# Reviewing a minibinder against a YqcC family protein

The target is a YqcC family protein from Oceanospirillales, possibly a single domain of it. Its site combines hydrophobic helix surfaces with neighboring loops and several charged side chains.

Target sequence: MTDPRAPTVSVLLDDIEIELRNLGVWSGQPPSPEAFASNVPFFADRMNFDEWLQWVLLPRFRALIEGALPLPERCQIAPMAEESLKHIEQDTQAIIDLLHQLDGVFSSAL

Starting binder, with 83 residues and three helices: EEEEEEERIERVIHAALSFYLSFLAASLRLLSSSRSPALPVVSASEIRLFGEMKSSAGWSRARRQMRAYFRRQRRRRREEEEQ

In silico complex, binder last:
């Protein structure tokens, strides 16, 4: 059974990518293989949260949608983003708002 | 004031780890799908972390790791503001 939230989530993921590009933190070069072997949640000891969004969150969510696989049962990522994007000089409110919208998709399912 | 900030940070940590665990559970479905190419790969470390976070000890370790992370982020911001 295809998750009816998938089209909405897909649009939000695209908007999140656009904002990562606007902020100048979207990279064509992935973090080192050692970063992906981290045993800390979000690979927090080895990569910035914006890198985690680009290289982990977006690809995995997109793969789940493309494969019609179940999405996460809960999403509350915006509070993490508010604490973890402070190193970015530009105003990050747009991407934080998008992450709140993403969280909201999963809150209404409960 | 400081107690309220610490309580807020603990709520942020709880929400973040609860999400991370749900996200990992979903990510593991990609390992059993022929539609999942090498990227995005779930590492052996993440599989171990997923199992550990279900236990009280593993959850406590993850919580301590996130507190250390947020302390580093606060120091980084303070140093930038002092320039």
């Amino acid at each position: 059974m295809t998750d009816p939230r998938a089209p909405t989530v897909s649009v939000l993921l695209d908007d999140i990518e656009i904002e990562l590009r606007n902020l100048g933190v979207w990279s064509g070069q992935p973090p080192s293989p050692e970063a992906f072997a981290s045993n800390v949640p979000f690979f927090a000891d080895r990569m910035n949260f914006d890198e985690w969004l680009q290289w982990v969150l977006l690809p995995r969510f997109r793969a789940l949608i493309e494969g019609a696989l179940p999405l996460p049962e809960r999403c509350q990522i915006a509070p993490m983003a508010e604490e973890s994007l402070k190193h970015i000089e530009q105003d990050t409110q747009a991407i934080i708002d998008l992450l709140h919208q993403l969280d909201g998709v999963f809150s209404s399912a409960l | 004031e400081e107690e309220e900030e610490e309580e807020r940070i603990e709520r942020v940590i709880h929400a973040a780890l609860s999400f991370y665990l749900s996200f990992l559970a979903a990510s593991l479905r990609l390992l059993s799908s022929s539609r999942s190419p090498a990227l995005p790969v779930v590492s052996a470390s993440e599989i171990r972390l997923f199992g550990e976070m279900k236990s009280s000890a593993g959850w406590s370790r993850a919580r301590r790791q996130m507190r250390a992370y947020f302390r580093r982020q606060r120091r980084r911001r303070r140093e930038e503001e002092e320039q």

Binder helix 1 lies across target F42, W52, R60 and the P72–Q76 loop. Helix 2 meets target A37–F43, and helix 3 reaches target M80 and E83. All structures and outcomes here come from computation, not measurement. Each design edits the reference, the best binder so far.

## F23L/L24R

In helix 1, F23 rests against target W52, V56, L57, R60 and F61, while L24 grazes R60. With both replaced, predicted affinity is much lower. L23 reaches target P72 but loses V56, L57 and F61. Leucine probably underfills this pocket, though placing R24 near target R60 may also hurt.

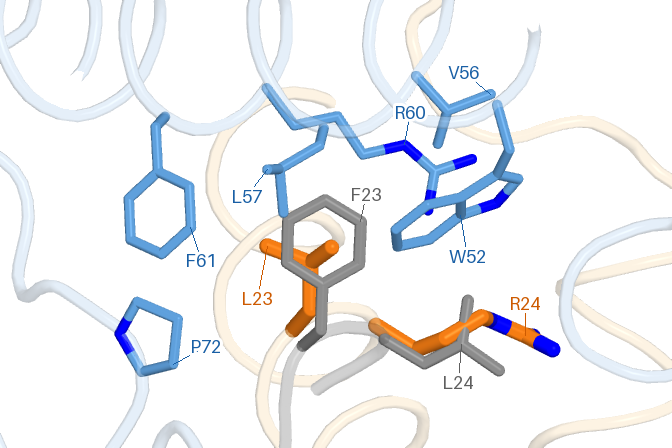
F23L/L24R near target W52, R60 and F61, with old side chains gray, new ones orange and target residues blue. Each close-up shows one of several predicted models, with close polar atoms joined by dashes; the text follows the consensus of the predictions, so the two can differ.

## Y20M/S33A

Binder Y20 contacts target P41, F42 and W52, and S33, farther along helix 1, brushes L69. Predicted affinity is essentially unchanged. M20 retains target F42 and W52, suggesting that a flexible hydrophobic side chain can stand in for the ring. The start remains the reference.

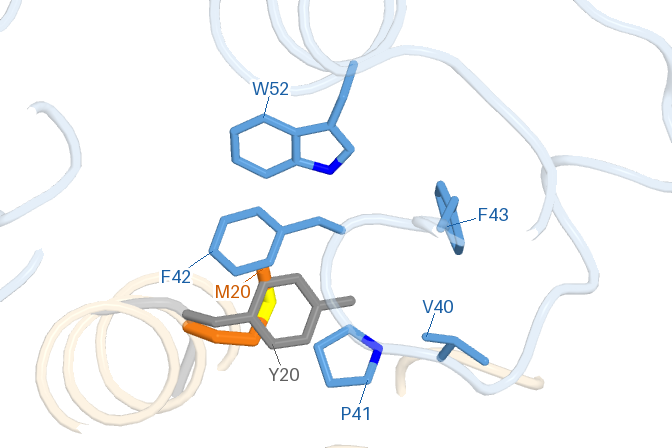
Y20M beside target P41, F42 and W52.

## S18P/R29S

On helix 1, S18 skims target R74, and R29 hydrogen-bonds to the backbone of target P70. Predicted affinity is higher, and this design becomes the reference. P18 packs against target R74, S29 gives up the P70 bond, and binder S22 gains bonds to the backbone of target E73 and R74. The helix may sit better against this loop, although neither edit is isolated.

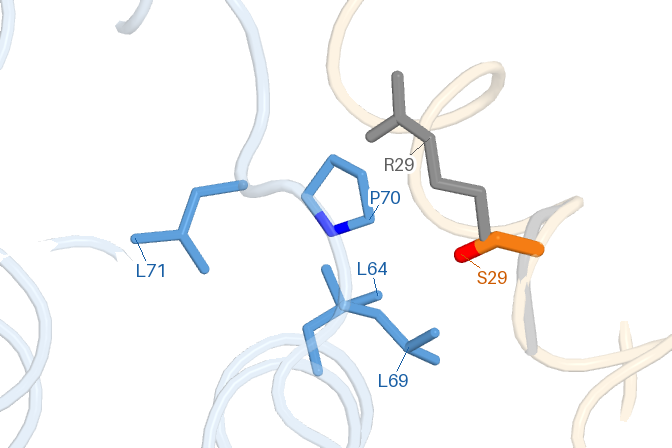
R29S near target L64, L69 and P70.

## P18A/M66F/R77T

Binder P18 leans on target R74. In helix 3, M66 contacts target P41, F42 and M80, and R77 lies against K86. The edits lower predicted affinity. F66 adds target A44, but A18 and T77 hardly reach their partners. Lost packing may outweigh relief of the repulsion with K86.

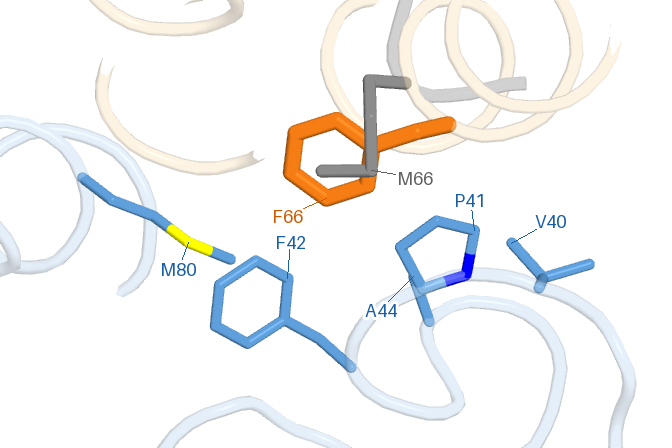
M66F among target P41, F42, A44 and M80.

## V12W/F19S/R76Q

In helix 1, V12 touches target P79 and E83, and F19 nestles among F42, W52, C75, Q76 and I77. Binder R76 only brushes the target. Predicted affinity comes out lower. W12 keeps the same partners and Q76 has none. S19 bonds to the backbone of target Q76 but loses F42, W52 and I77, probably a poor trade for a buried ring.

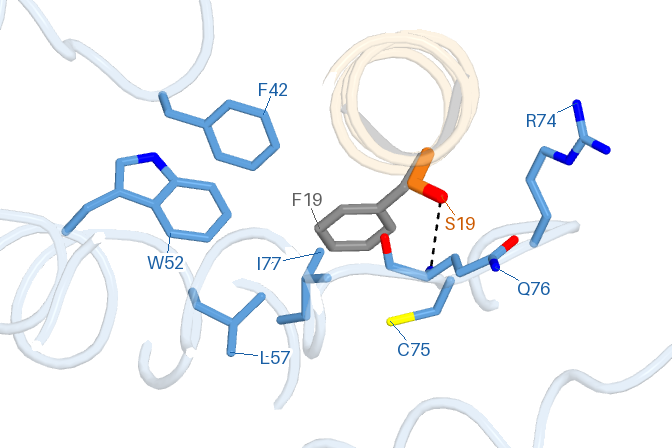
F19S with target F42, W52, Q76 and I77.

## S22A/A25R

Helix 1 residue S22 bonds to the backbone of target E73 and R74, while A25 has no lasting contact. This pair leaves predicted affinity about level and is not kept. A22 still packs against the loop, and a salt bridge from R25 to target E73 may offset the lost hydrogen bonds.

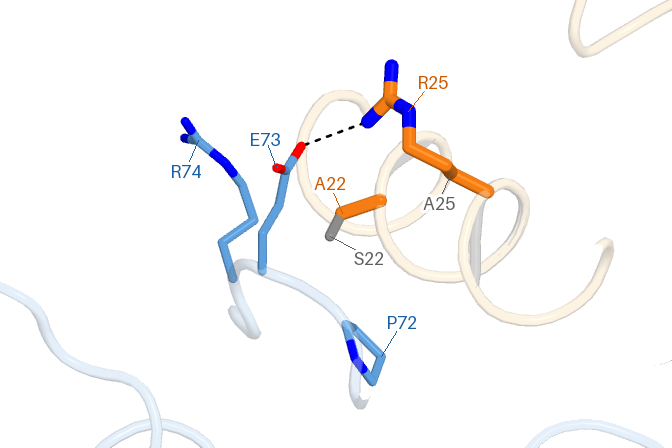
S22A/A25R beside target E73 and R74.

## A25R/V42P/L49Q/Y69F

Binder A25 is free, and loop residue V42 grazes target R60. L49 in helix 2 covers target N39–P41, while Y69 in helix 3 touches target A44 and M80 and bonds to S84. Together the edits give higher predicted affinity, and all carry forward.

Q49 hydrogen-bonds to the backbone of target S38 and V40, plausibly suiting this loop's polar groups better than leucine. F69 keeps only target A44, and binder R25 and P42 make little contact. Individual contributions remain unresolved.

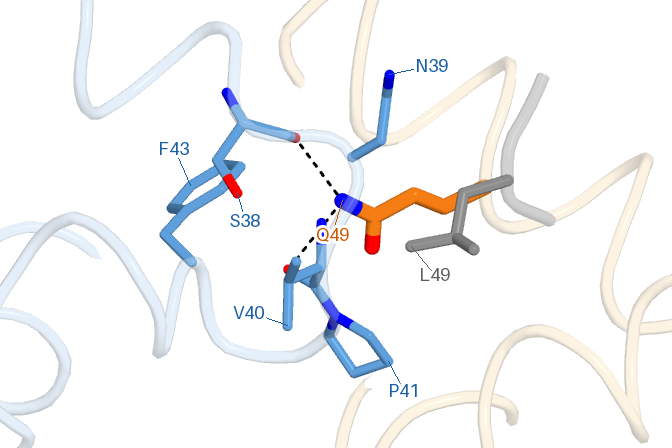
L49Q against target S38, N39 and V40.

## S22A/Q65R/F70L

Binder S22 bonds to the target's E73–R74 backbone. In helix 3, Q65 bonds to the backbone of target N39, and F70 covers target M80 and E83. Predicted affinity is higher, making this the new reference. A22 packs against target E73, R65 against N39 and V40, and L70 against M80. With hydrogen bonds lost at the edited positions, these contacts do not readily explain the gain.

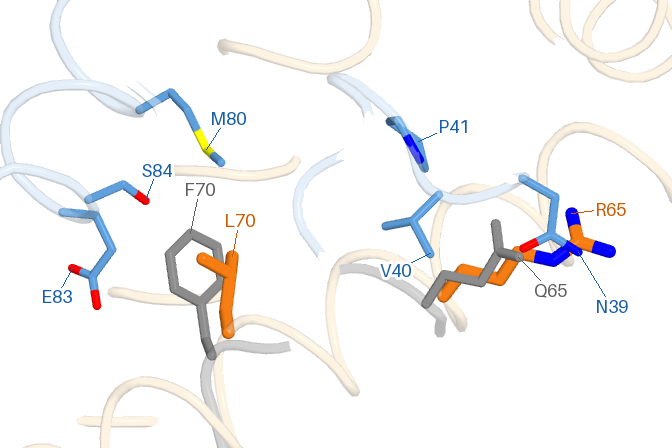
Q65R/F70L near target N39, V40, M80 and E83.

## F23E/R25K

Binder F23 fills the pocket by target W52 and F61, and R25 now pairs with target E73. The result is lower predicted affinity. E23 forms a salt bridge with target R60 but abandons the hydrophobic contacts, and K25 scarcely reaches E73. Charge pairing seems unable to replace the ring.

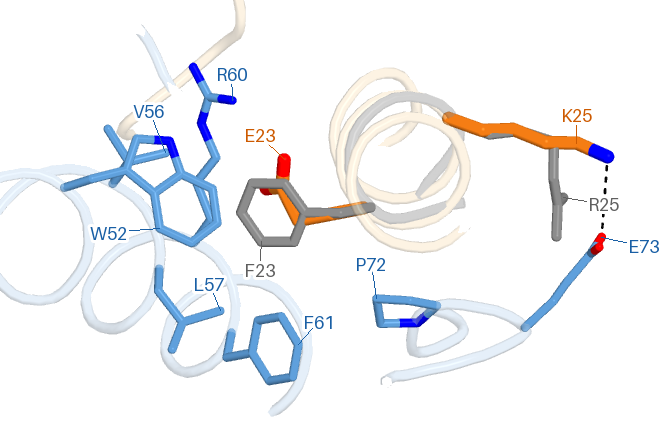
F23E/R25K with target W52, R60, F61 and E73.

## A15F/A16L/E46Y/R74Q

In helix 1, A15 faces target Q76 and P79, and A16 faces F42. Binder E46 and R74 form salt bridges with target R60 and E83, respectively. Predicted affinity falls sharply. Both bridges disappear, although Y46 still touches R60. F15 loses target P79, while L16 adds M80. Crowding at the former alanines and lost charge pairing are both plausible causes.

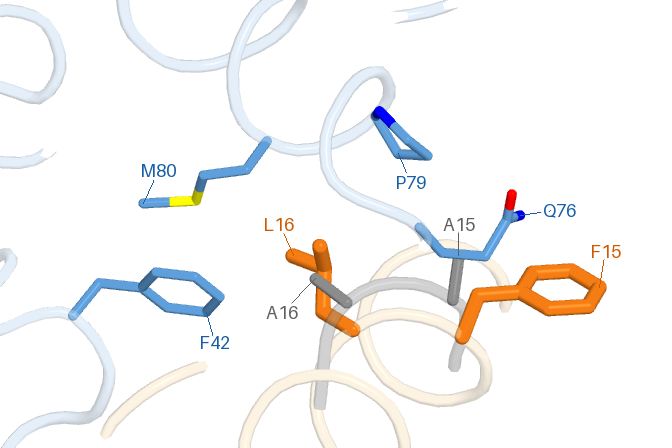
A15F/A16L against target F42, Q76, P79 and M80.

## A15M/Q73T

Binder A15 sits against target Q76 and P79, and Q73 in helix 3 bonds to target S84 and the E83 backbone. Here predicted affinity is lower. M15 keeps its partners, T73 loses both bonds, and binder M66 and L70 leave target M80. Either the shorter threonine or the bulkier methionine could loosen helix 3.

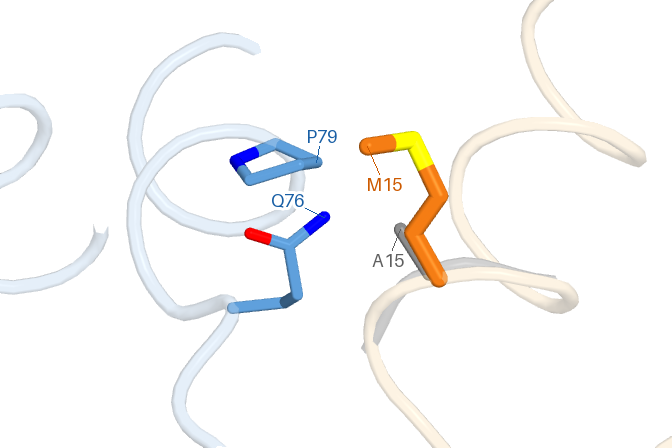
A15M beside target Q76 and P79.

## A15E/A16L/L17I/R25F

Binder A15, A16 and L17 meet target Q76 and P79, F42, and P41, respectively, while R25 pairs with E73. This combination has far lower predicted affinity. E15 loses target P79, L16 adds M80, I17 keeps P41, and F25 has no stable partner. Binder V12 and Y20 also shed contacts, suggesting that larger residues at 15 and 16 displace helix 1.

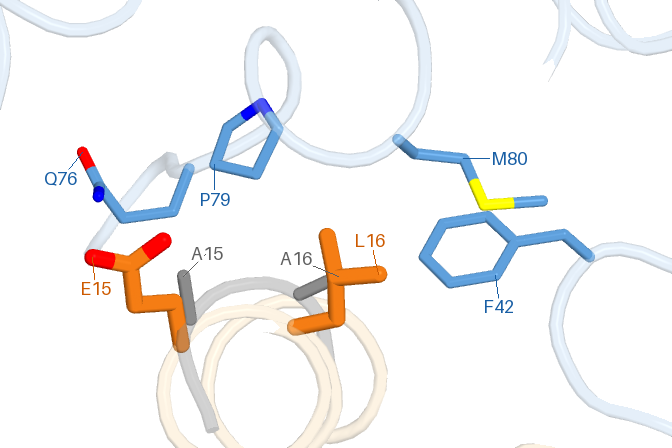
A15E/A16L near target F42, Q76, P79 and M80.

## R25I/S45K/R65Q/R74A

Binder R25 and R74 pair with target E73 and E83, and R65 lies along target N39 and V40. S45 in helix 2 bonds to the backbone of target S38. Predicted affinity drops a long way. Those bridges and the bond vanish, leaving K45 against target A37 and Q65 against V40 and P41. Lysine may fit poorly beside this loop, but the arginine losses cloud that reading.

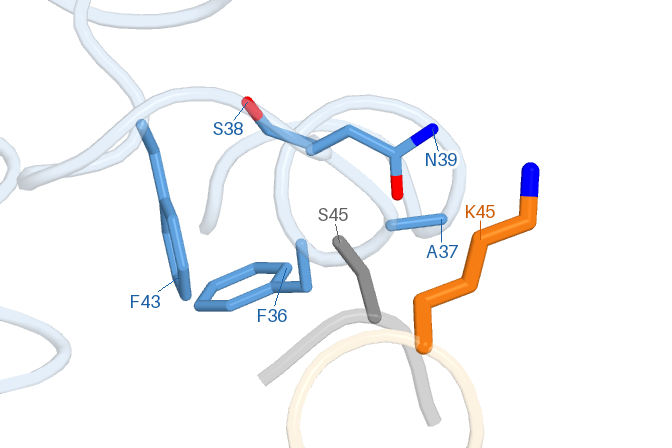
S45K beside target A37, S38 and N39.

## A26S/L30A/L70I/R77Y

In helix 1, A26 touches target P72, and L30 touches A63 and L64. In helix 3, L70 meets target M80, and R77 pairs with E83. Lower predicted affinity follows. S26 gains a bond to the backbone of target L71, but A30 makes little contact, I70 shifts to target E83, and Y77 rests on K86 and H87. Lost hydrophobic packing and the missing salt bridge may both contribute.

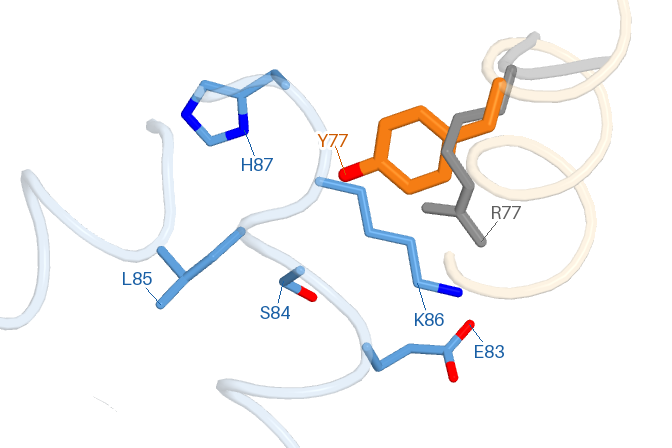
R77Y near target E83, K86 and H87.

## P40A/M66L

Binder loop residue P40 touches target P59 and A63, and its backbone bonds to R60. Binder M66 contacts target P41, F42 and M80. Predicted affinity holds about steady, and the reference stays. A40 loses A63 and L66 loses F42, but the backbone bond survives, which may explain the tolerance.

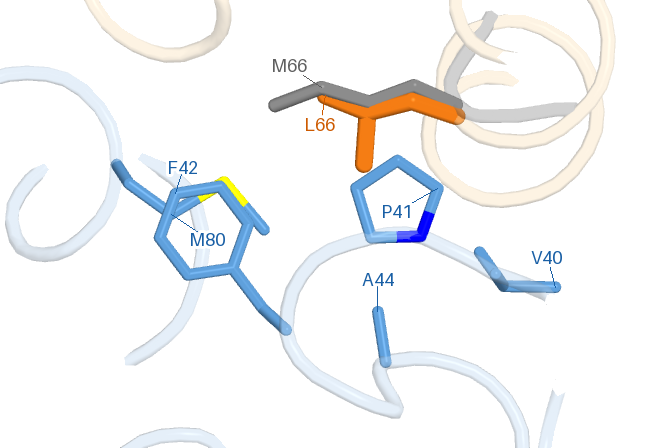
M66L among target P41, F42 and M80.

## R25S/S32R/R74A

Binder R25 and R74 bridge to target E73 and E83, while S32 in helix 1 has no regular partner. There is little change in predicted affinity, and the edits are not kept. None of the new residues makes a lasting contact, but binder R8 picks up target E83, possibly compensating. These two bridges therefore look dispensable.

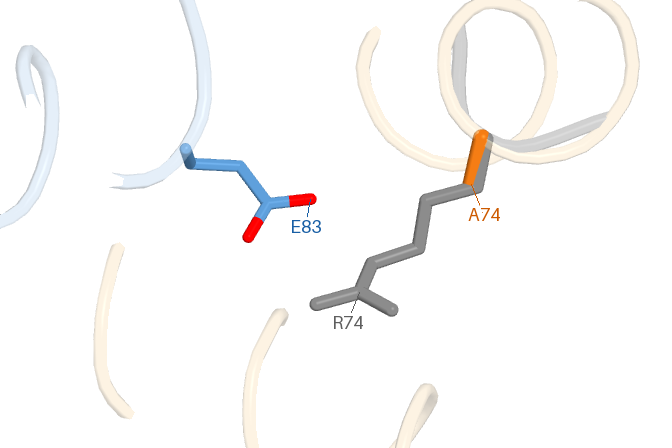
Binder R74A near target E83.

## S32R/P40A/I47V

Binder S32 and helix 2 residue I47 lack steady contacts, while P40 meets target P59, A63 and R60. Predicted affinity is similar, leaving the reference in place. R32 and V47 stay off the interface, and A40 keeps its bond to R60, so the backbone probably matters more than the proline ring.

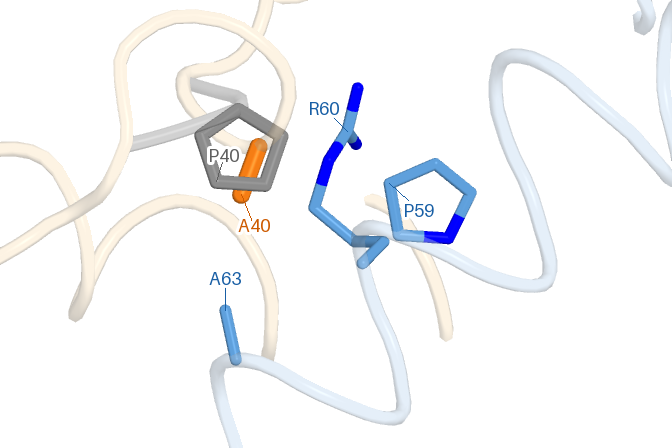
P40A with target P59, R60 and A63.

## F19L/F23I/R65Q

Binder F19 and F23 occupy neighboring hydrophobic patches around target W52, and R65 lies along target N39 and V40. Predicted affinity is far lower. L19 loses target W52 and Q76, and I23 loses V56, L57 and R60 while adding P72. Q65 gains hydrogen bonds to N39, apparently too little to make up for the missing rings.

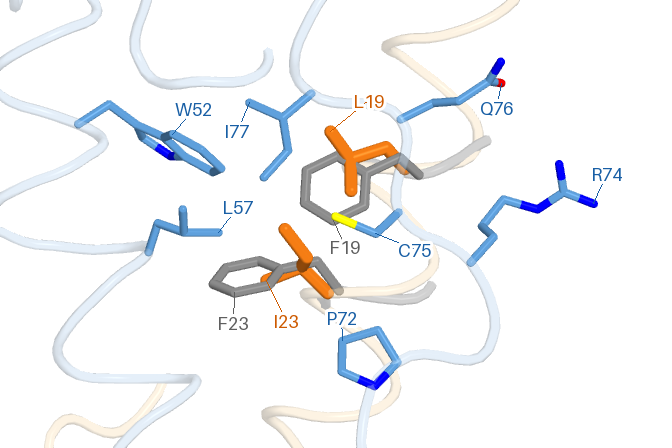
F19L/F23I among target W52, L57, P72 and I77.

## The resulting binder

The best design is the reference reached with S22A/Q65R/F70L, which also carries S18P/R29S and A25R/V42P/L49Q/Y69F. Its interface is modelled with confidence, and its predicted affinity is much higher than that of the start.

Final sequence: EEEEEEERIERVIHAALPFYLAFLRASLSLLSSSRSPALPVPSASEIRQFGEMKSSAGWSRARRRMRAFLRRQRRRRREEEEQ

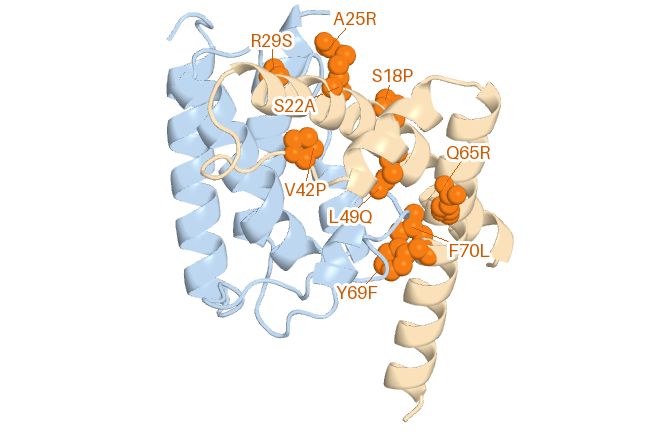
The final complex, with the target pale blue, the binder pale orange and side chains that differ from the start as orange spheres.

## What the predictions favor

Because every design combines edits, preferences at single positions are inferences. The predictions favor phenylalanines at binder 19 and 23, packed around target W52, with a sizeable hydrophobic neighbor at 20. Alanines at 15 and 16 appear to let helix 1 sit close, while binder L30, M66 and L70 extend the hydrophobic contact.

Around this core, the favored design uses polar groups: binder S45 and Q49 bond to the backbone of target S38, E46 and the backbone at 40–41 hold target R60, and Q73 and R77 engage target E83. The side chains at binder 25, 32, 40, 47 and 74 tolerate some change, and 66 accepts leucine.

The edits to avoid are smaller or polar residues at 19 and 23 and added bulk at 15 and 16. Replacing S45, E46, Q73 or R77 also calls for caution, since each such design has lower predicted affinity.